Interviewer: The target is the molybdopterin synthase sulfur carrier subunit from Methanobacteriales: MVNVKFLARFRDITGKRSVSIEHNGSISDLMNTLTEKYGNEFKDALFDKKGNLRDYMKIIVNGEDVESNGGLESNVENNDEVVIFQTIAGG

The starting design is a 91-residue minibinder: PTFDDLSPELQSRALNLMRREASEVFGFSEADVDRAVRIVLAQEPSLDDLAAKFMEALKRVESEKGDPKIGATEYKAVRNVVRAQLKALLQ

Folding the sequences together gives this model.
């Protein structure tokens, strides 16, 4: 099971603080599973129309930004904690 | 080096970064963020500790309301993002 925590807009989109997802695969695969579960509003919040992760999106796995630690193709392990939120771009 | 060692411009930019993350990501009101900022600045924090002490202050402010909605995993994730953003700002 992977524990996914939602902050900011993603709490509003999903109506949930968190979910536990049975998942085996990459972070990218997990994001696709979540977009299938929560629909186009979730997908459009994460990805631009080219399919790229939006610059201000943060996906934090066990406290580490996925983009600093292997990227979206890195695997998710059982009992991983995943936090999804938008940060302030352009600071 | 401490927060007080920064120029007034950098102090303002660091505070604005932290305020916006707390309001946009966690949904704290301006009054709650203002209180957390006052708590942190009273401690004369080092730059290395600034993000962590801000999260502790937010946690304290949230707990005083008696219905905390943000977990330790979420605070850790946002702390690490804010720490990286502050480091980039202050270099």
């Amino acid at each position: 099971m992977v524990n996914v925590k939602f902050l900011a807009r993603f709490r509003d989109i999903t109506g949930k603080r968190s979910v536990s997802i049975e998942h085996n695969g990459s972070i990218s695969d997990l994001m696709n599973t979540l977009t299938e579960k929560y629909g186009n509003e979730f997908k459009d919040a994460l990805f631009d129309k080219k399919g790229n992760l939006r610059d201000y999106m943060k996906i934090i796995v066990n406290g580490e930004d996925v983009e600093s630690n292997g990227g979206l193709e890195s695997n998710v392990e059982n009992n991983d904690e995943v936090v999804i939120f938008q940060t302030i771009a352009g600071g | 080096p401490t927060f007080d060692d920064l120029s007034p411009e950098l102090q303002s930019r660091a505070l604005n970064l932290m305020r916006r993350e707390a309001s946009e990501v966690f949904g704290f009101s301006e009054a709650d963020v203002d209180r957390a900022v006052r708590i942190v600045l009273a401690q004369e924090p080092s730059l290395d500790d600034l993000a962590a002490k801000f999260m502790e202050a937010l946690k304290r402010v949230e707990s005083e309301k008696g219905d905390p909605k943000i977990g330790a995993t979420e605070y850790k994730a946002v702390r690490n993002v804010v720490r990286a953003q502050l480091k980039a700002l202050l270099q």

Where do they meet?

Designer: The binder's helix 4 lies across target strands carrying Leu7, Ile60, Val83 and Phe85. Helix 1 shares that hydrophobic patch and reaches the target's tail at Thr87 and Ile88, while a binder loop meets target Arg11 and Arg17. Structures and outcomes alike come from a prediction model and its assessment of the interface, not from measurement.

Interviewer: What happens with Ile70Leu and Glu74Gln?

Designer: Ile70, in the loop, grazes target Arg11, while Glu74 on helix 4 forms a salt bridge with that arginine and rests against target Lys5 and Leu7. The pair scores far below the start. No reliable pose emerges. Glutamine keeps glutamate's size without its charge, so losing the bridge is a plausible cause.

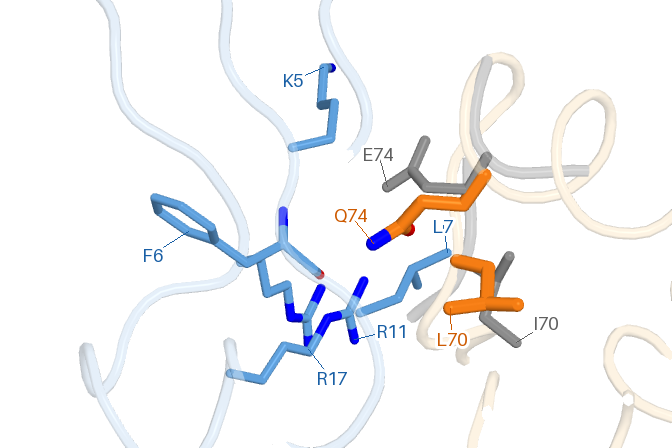
Ile70Leu and Glu74Gln are overlaid on the earlier pose near target Lys5, Leu7 and Arg11, with old side chains gray, new ones orange and target residues blue. The close-ups each come from a single predicted structure, whose polar contacts are dashed; the text goes by what most predictions agree on, which may be fewer bonds.

Interviewer: And Lys69Tyr with Glu74Ile?

Designer: Lys69 lies against target Arg17, and its backbone hydrogen-bonds to Arg11, Glu74's partner. Replacing both is predicted to diminish binding sharply. The model cannot place the binder with confidence, perhaps because isoleucine offers arginine no charge, though the bulky tyrosine may contribute.

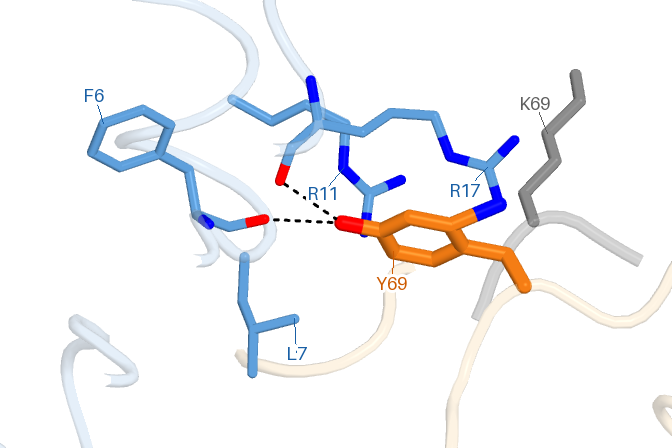
Lys69Tyr is shown near target Leu7, Arg11 and Arg17.

Interviewer: What about Pro68Val and Glu74Val?

Designer: Pro68 brushes target Arg17 from the loop, and Glu74 holds the salt bridge. This is a large predicted loss, with no dependable pose. Every neutral substitute at 74 has fared badly, which suggests the charge matters, although each comes with a loop replacement.

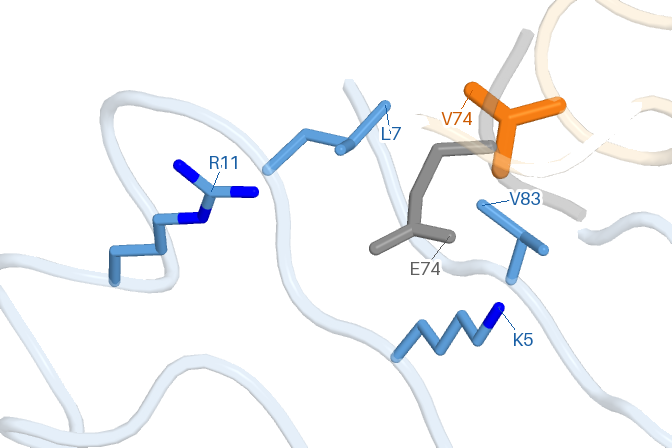
Glu74Val is shown among target Lys5, Leu7, Arg11 and Val83.

Interviewer: How do Asn80Tyr and Gln85Ser fare?

Designer: Both original helix 4 residues make hydrogen bonds, Asn80 to the target's Gly63 backbone and Gln85 to its Thr87. The variant scores far below the start, and its placement is uncertain. Tyrosine may be too large for the first bond, and serine too short for the second.

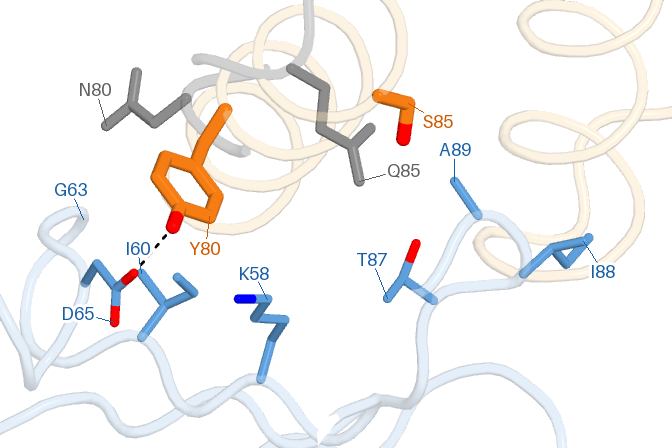
Asn80Tyr and Gln85Ser appear with target Ile60, Gly63 and Thr87.

Interviewer: What do Val25Met and Ala77Val do?

Designer: Val25 on helix 1 sits against target Leu7 and Phe85, with a backbone hydrogen bond to Ala8. Ala77 on helix 4 meets target Ile60 and Val83. Predicted binding drops steeply, leaving no trustworthy pose. Both replacements are hydrophobic but larger, so the patch may lack room for one or both.

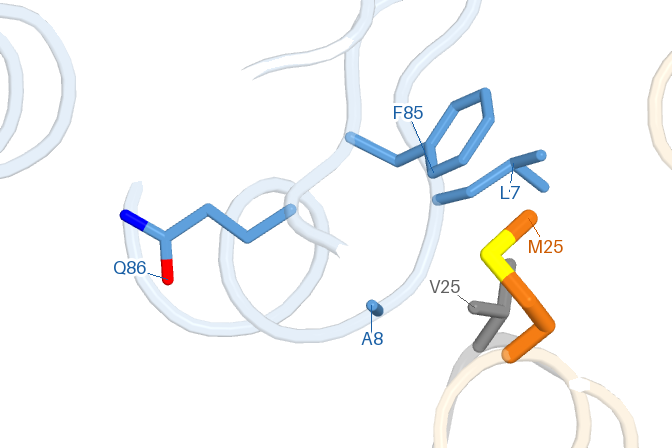
Val25Met is shown beside target Leu7, Ala8 and Phe85.

Interviewer: And Arg20Trp with Val81Asn?

Designer: Arg20 on helix 1 leans on target Ile88, and Val81 on helix 4 touches target Lys58, Ile60 and Phe85. This step scores about level with the start and is not kept. Trp20 spreads over target Gln86, Thr87 and Ile88, while Asn81 gives up Ile60 and hydrogen-bonds to Thr87. These additions may offset losses elsewhere: Glu24 leaves Ile88, and the salt bridge and backbone bond to Arg11 disappear.

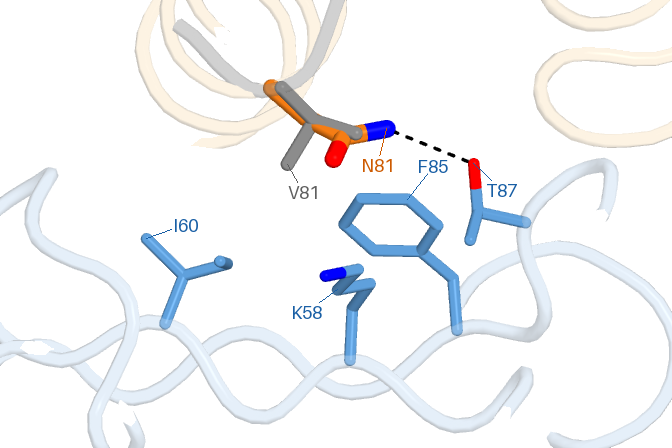
Val81Asn is shown with target Lys58, Ile60, Phe85 and Thr87.

Interviewer: What about Arg20Leu and Glu24Trp?

Designer: Both original helix 1 residues contact target Ile88. Predicted binding is essentially unchanged, so the start remains the working design. Leu20 hardly reaches Ile88, but Trp24 covers it and Thr87 and bonds to the target's Gln86 backbone. Binder Glu21 trades its Thr87 bond for one to the backbone of target Ala89. Both bonds to Arg11 vanish again, so the salt bridge seems dispensable in some settings.

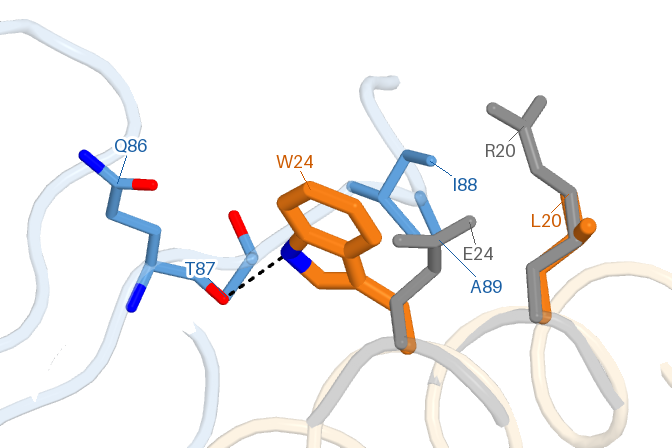
Arg20Leu and Glu24Trp appear along target Gln86, Thr87, Ile88 and Ala89.

Interviewer: How about Glu24Leu with Lys69Tyr?

Designer: Glu24 touches target Ile88, and Lys69 meets target Arg11 and Arg17. The result is a large predicted loss without a credible pose. Tyr69 now features in two poor variants, hinting that the ring suits this loop badly, but neither isolates it.

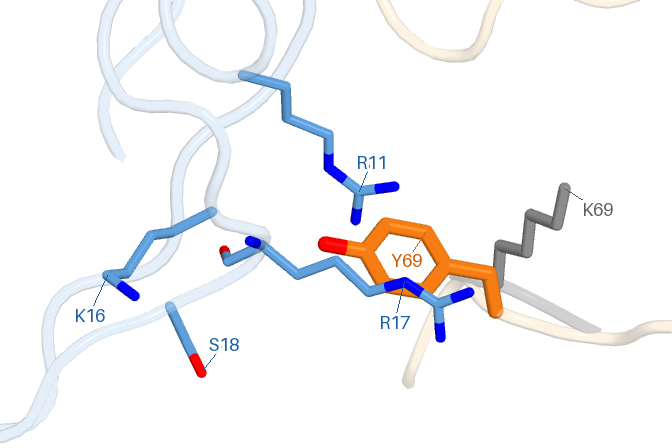
Lys69Tyr is overlaid on the earlier pose near target Arg11 and Arg17.

Interviewer: What comes of Arg20Asn and Val25Pro?

Designer: Arg20 contacts target Ile88, while Val25 meets target Leu7, Phe85 and the Ala8 backbone. Together the replacements are predicted to diminish binding greatly. There is no firm pose to inspect, but proline lacks an amide hydrogen and could distort helix 1 where it meets the patch.

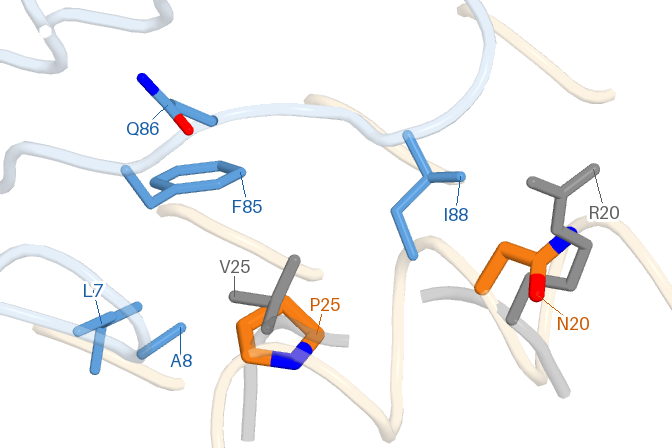
Arg20Asn and Val25Pro are shown with target Leu7, Ala8, Phe85 and Ile88.

Interviewer: And Glu21Asn with Lys76Tyr?

Designer: Glu21 on helix 1 lies against target Thr87 and Ile88, hydrogen-bonding to the former and to the latter's backbone. Lys76 on helix 4 only skims target Asn62 and Gly63. The pair scores above the start and becomes the working design. Tyr76 settles against Gly63, while Asn21 keeps only a light touch on the tail. A flat ring may suit glycine's exposed backbone, but either replacement could be responsible, and the contacts don't explain why losing Glu21's bonds is tolerated.

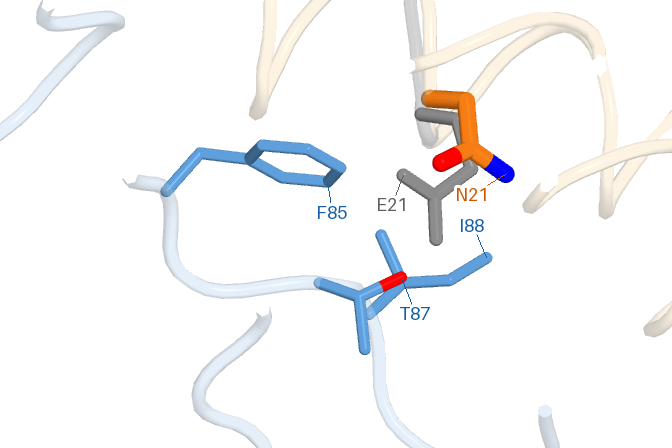
Glu21Asn is shown near target Phe85, Thr87 and Ile88.

Interviewer: What do Pro68Glu and Thr73Val do?

Designer: In the working design, Pro68 grazes target Arg17, and Thr73 on helix 4 only brushes target Glu81 and Val83. This step is predicted to boost binding, and both replacements are carried forward. Glu68 bonds to Arg17 through its own backbone, and Val73 fits against target Lys5 and Glu81. Removing proline may let the loop adjust, and valine may suit the hydrocarbon stems of those charged side chains. In this design, Asn21 also hydrogen-bonds to target Thr87.

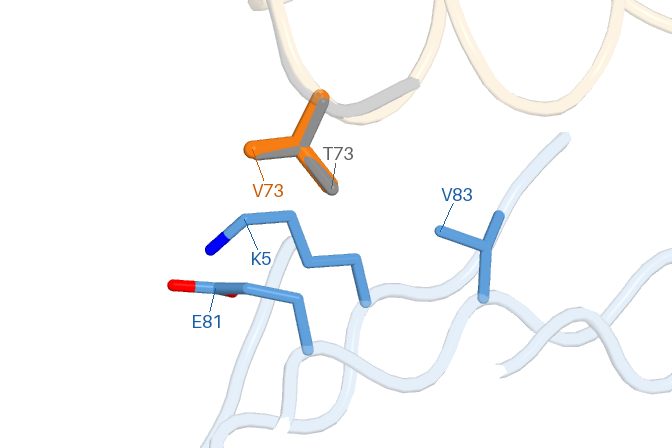
Thr73Val is shown with target Lys5, Glu81 and Val83.

Interviewer: How do Leu17Phe and Gln85Phe fare?

Designer: Leu17 on helix 1 just reaches target Ile88, and Gln85 bonds to target Thr87. The variant scores far below the working design and cannot be placed reliably. Phenylalanine cannot reproduce glutamine's hydrogen bond, which may account for part of that.

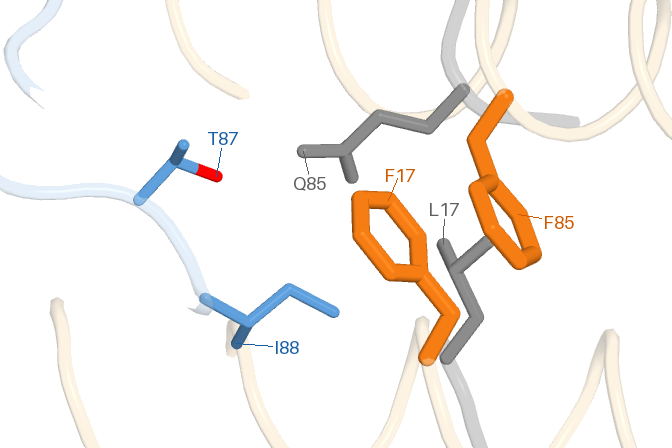
Leu17Phe and Gln85Phe are overlaid on the earlier pose beside target Thr87 and Ile88.

Interviewer: What about Arg20Ala and Tyr76Arg?

Designer: Arg20 rests on target Ile88 and Tyr76 on target Gly63. The prediction hardly moves, and neither replacement is kept. Ala20 still reaches Ile88, suggesting that a long side chain is unnecessary there. Arg76 finds no lasting partner, so the ring at 76 does not appear essential.

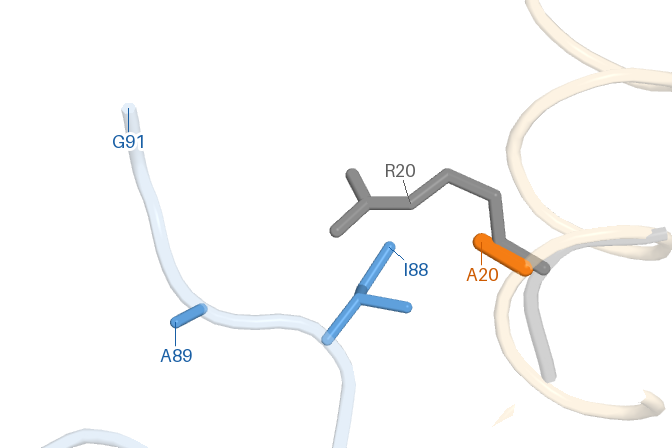
Arg20Ala is shown near target Ile88, Ala89 and Gly91.

Interviewer: And Leu17Phe with Tyr76Ser?

Designer: Leu17 lightly touches target Ile88, while Tyr76 covers target Gly63. Here the predicted loss is large. Phe17 and Asn21 both press against Ile88, Asn21 loses its bond to Thr87, and Ser76 has no stable contact. Since the previous step tolerates losing the Gly63 contact, Phe17 may be disturbing the fit of the tail, or serine may be weakening helix 4.

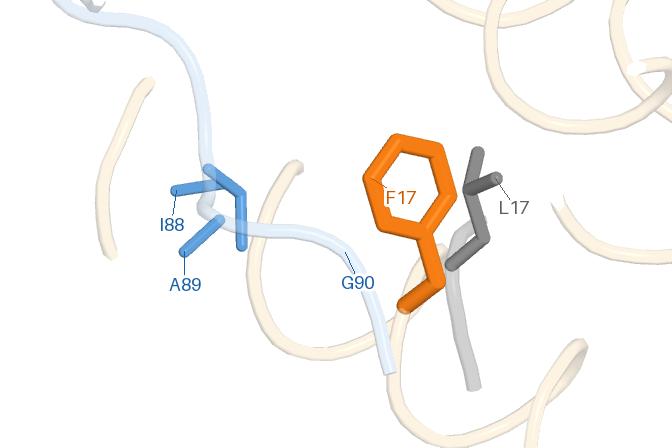
Leu17Phe is shown beside target Ile88, Ala89 and Gly90.

Interviewer: What happens with Arg20Trp and Glu24Phe?

Designer: Arg20 and Glu24 both lie against target Ile88. The variant scores on a par with the working design, which stays. Trp20 keeps that contact, while Phe24 merely skims target Ala8. Extra aromatic surface seems to add little at this edge.

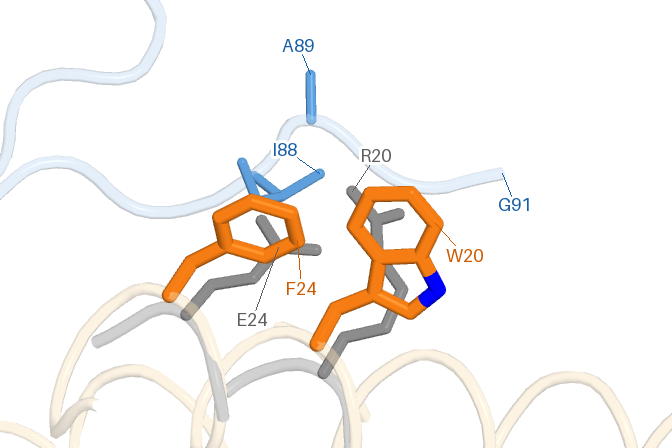
Arg20Trp and Glu24Phe appear with target Ile88, Ala89 and Gly91.

Interviewer: How about Tyr76Phe and Ala77Glu?

Designer: Tyr76 meets target Gly63, and Ala77 nestles against target Ile60 and Val83. The pair is predicted to diminish binding severely, with no convincing pose. Phenylalanine removes only a hydroxyl, so the likelier cause is glutamate bringing bulk and charge onto a hydrophobic surface.

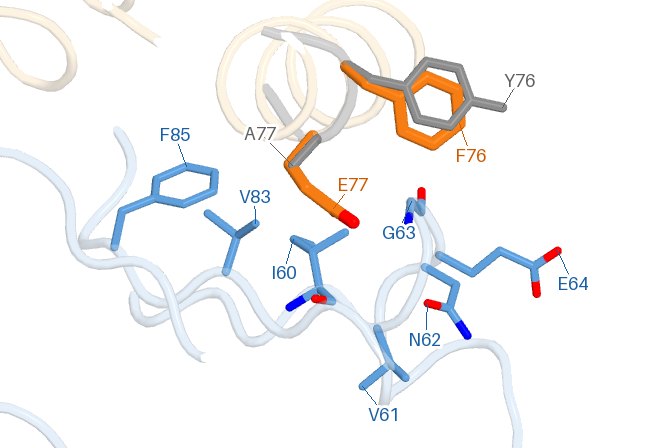
Tyr76Phe and Ala77Glu are overlaid on the earlier pose near target Ile60, Gly63 and Val83.

Interviewer: What do Lys69Glu and Ile70Gly do?

Designer: Lys69 contacts target Arg17 and Arg11, and Ile70 brushes the latter. This scores far below the working design. Glu69 scarcely reaches Arg17, and Gly70 makes no consistent contact. Also lost are Glu68's bond to Arg17, Glu74's salt bridge and Asn21's bond to Thr87. An acid near arginines looks attractive, but glycine may loosen the loop, or Glu69 may repel the binder's nearby acids.

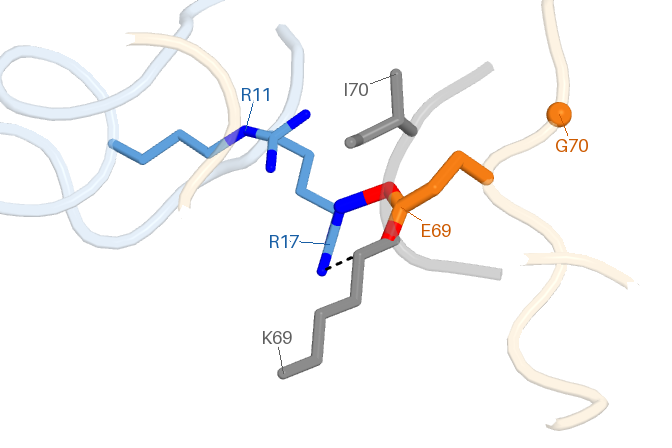
Lys69Glu and Ile70Gly are shown with target Arg11 and Arg17.

Interviewer: And Phe26Arg with Asn80Arg?

Designer: Phe26 on helix 1 sits against target Leu7, and Asn80 bonds to the target's Gly63 backbone. A large predicted loss follows, and the pose is unresolved. Arginine probably makes a poor partner for leucine and may be too long to preserve the bond at 80.

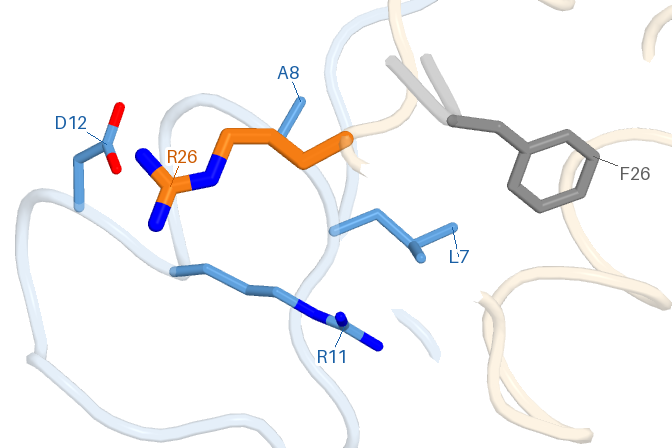
Phe26Arg is overlaid on the earlier pose near target Leu7, Ala8 and Arg11.

Interviewer: What about Val25Trp and Val81Leu?

Designer: Both valines touch target Phe85, with Val25 also on Leu7 and Val81 on Lys58 and Ile60. Predicted binding falls heavily, and the model finds no secure placement. As with Val25Met and Ala77Val, added bulk may hold the helices away from the strands.

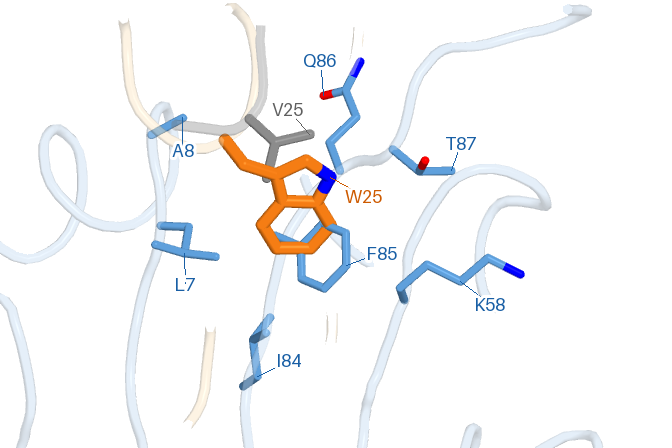
Val25Trp is overlaid on the earlier pose among target Leu7, Ala8 and Phe85.

Interviewer: Which design comes out best overall?

Designer: The one carrying Glu21Asn, Pro68Glu, Thr73Val and Lys76Tyr, which scores above the start and has a confidently predicted interface. Its sequence is: PTFDDLSPELQSRALNLMRRNASEVFGFSEADVDRAVRIVLAQEPSLDDLAAKFMEALKRVESEKGDEKIGAVEYYAVRNVVRAQLKALLQ

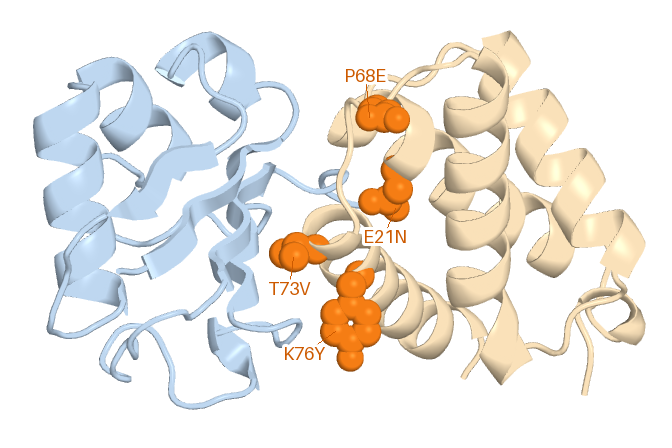
The whole final complex is shown with the target pale blue, the binder pale orange and the side chains that differ from the start as orange spheres.

Interviewer: So what does this target want from a binder?

Designer: The predictions favor a close hydrophobic fit over target Leu7, Ile60, Val83 and Phe85, supplied by the binder's compact Val25, Ala77, Val78 and Val81, together with Phe26. Around it they favor polar partners: Glu74 for target Arg11, Asn80 for the Gly63 backbone, Asn21 and Gln85 for Thr87, and a loop whose backbone at 68 and 69 reaches Arg17 and Arg11. Valine at 73 and tyrosine at 76 accompany predicted gains, while positions 20 and 24, near target Ile88, accept several kinds of side chain.

They argue against extra bulk or charge in the hydrophobic center, proline at 25, phenylalanine at 17, a neutral residue at 74, replacing Lys69 or Ile70, and giving up the amides at 80 and 85. Because every step pairs two replacements, each preference for a single position remains an inference.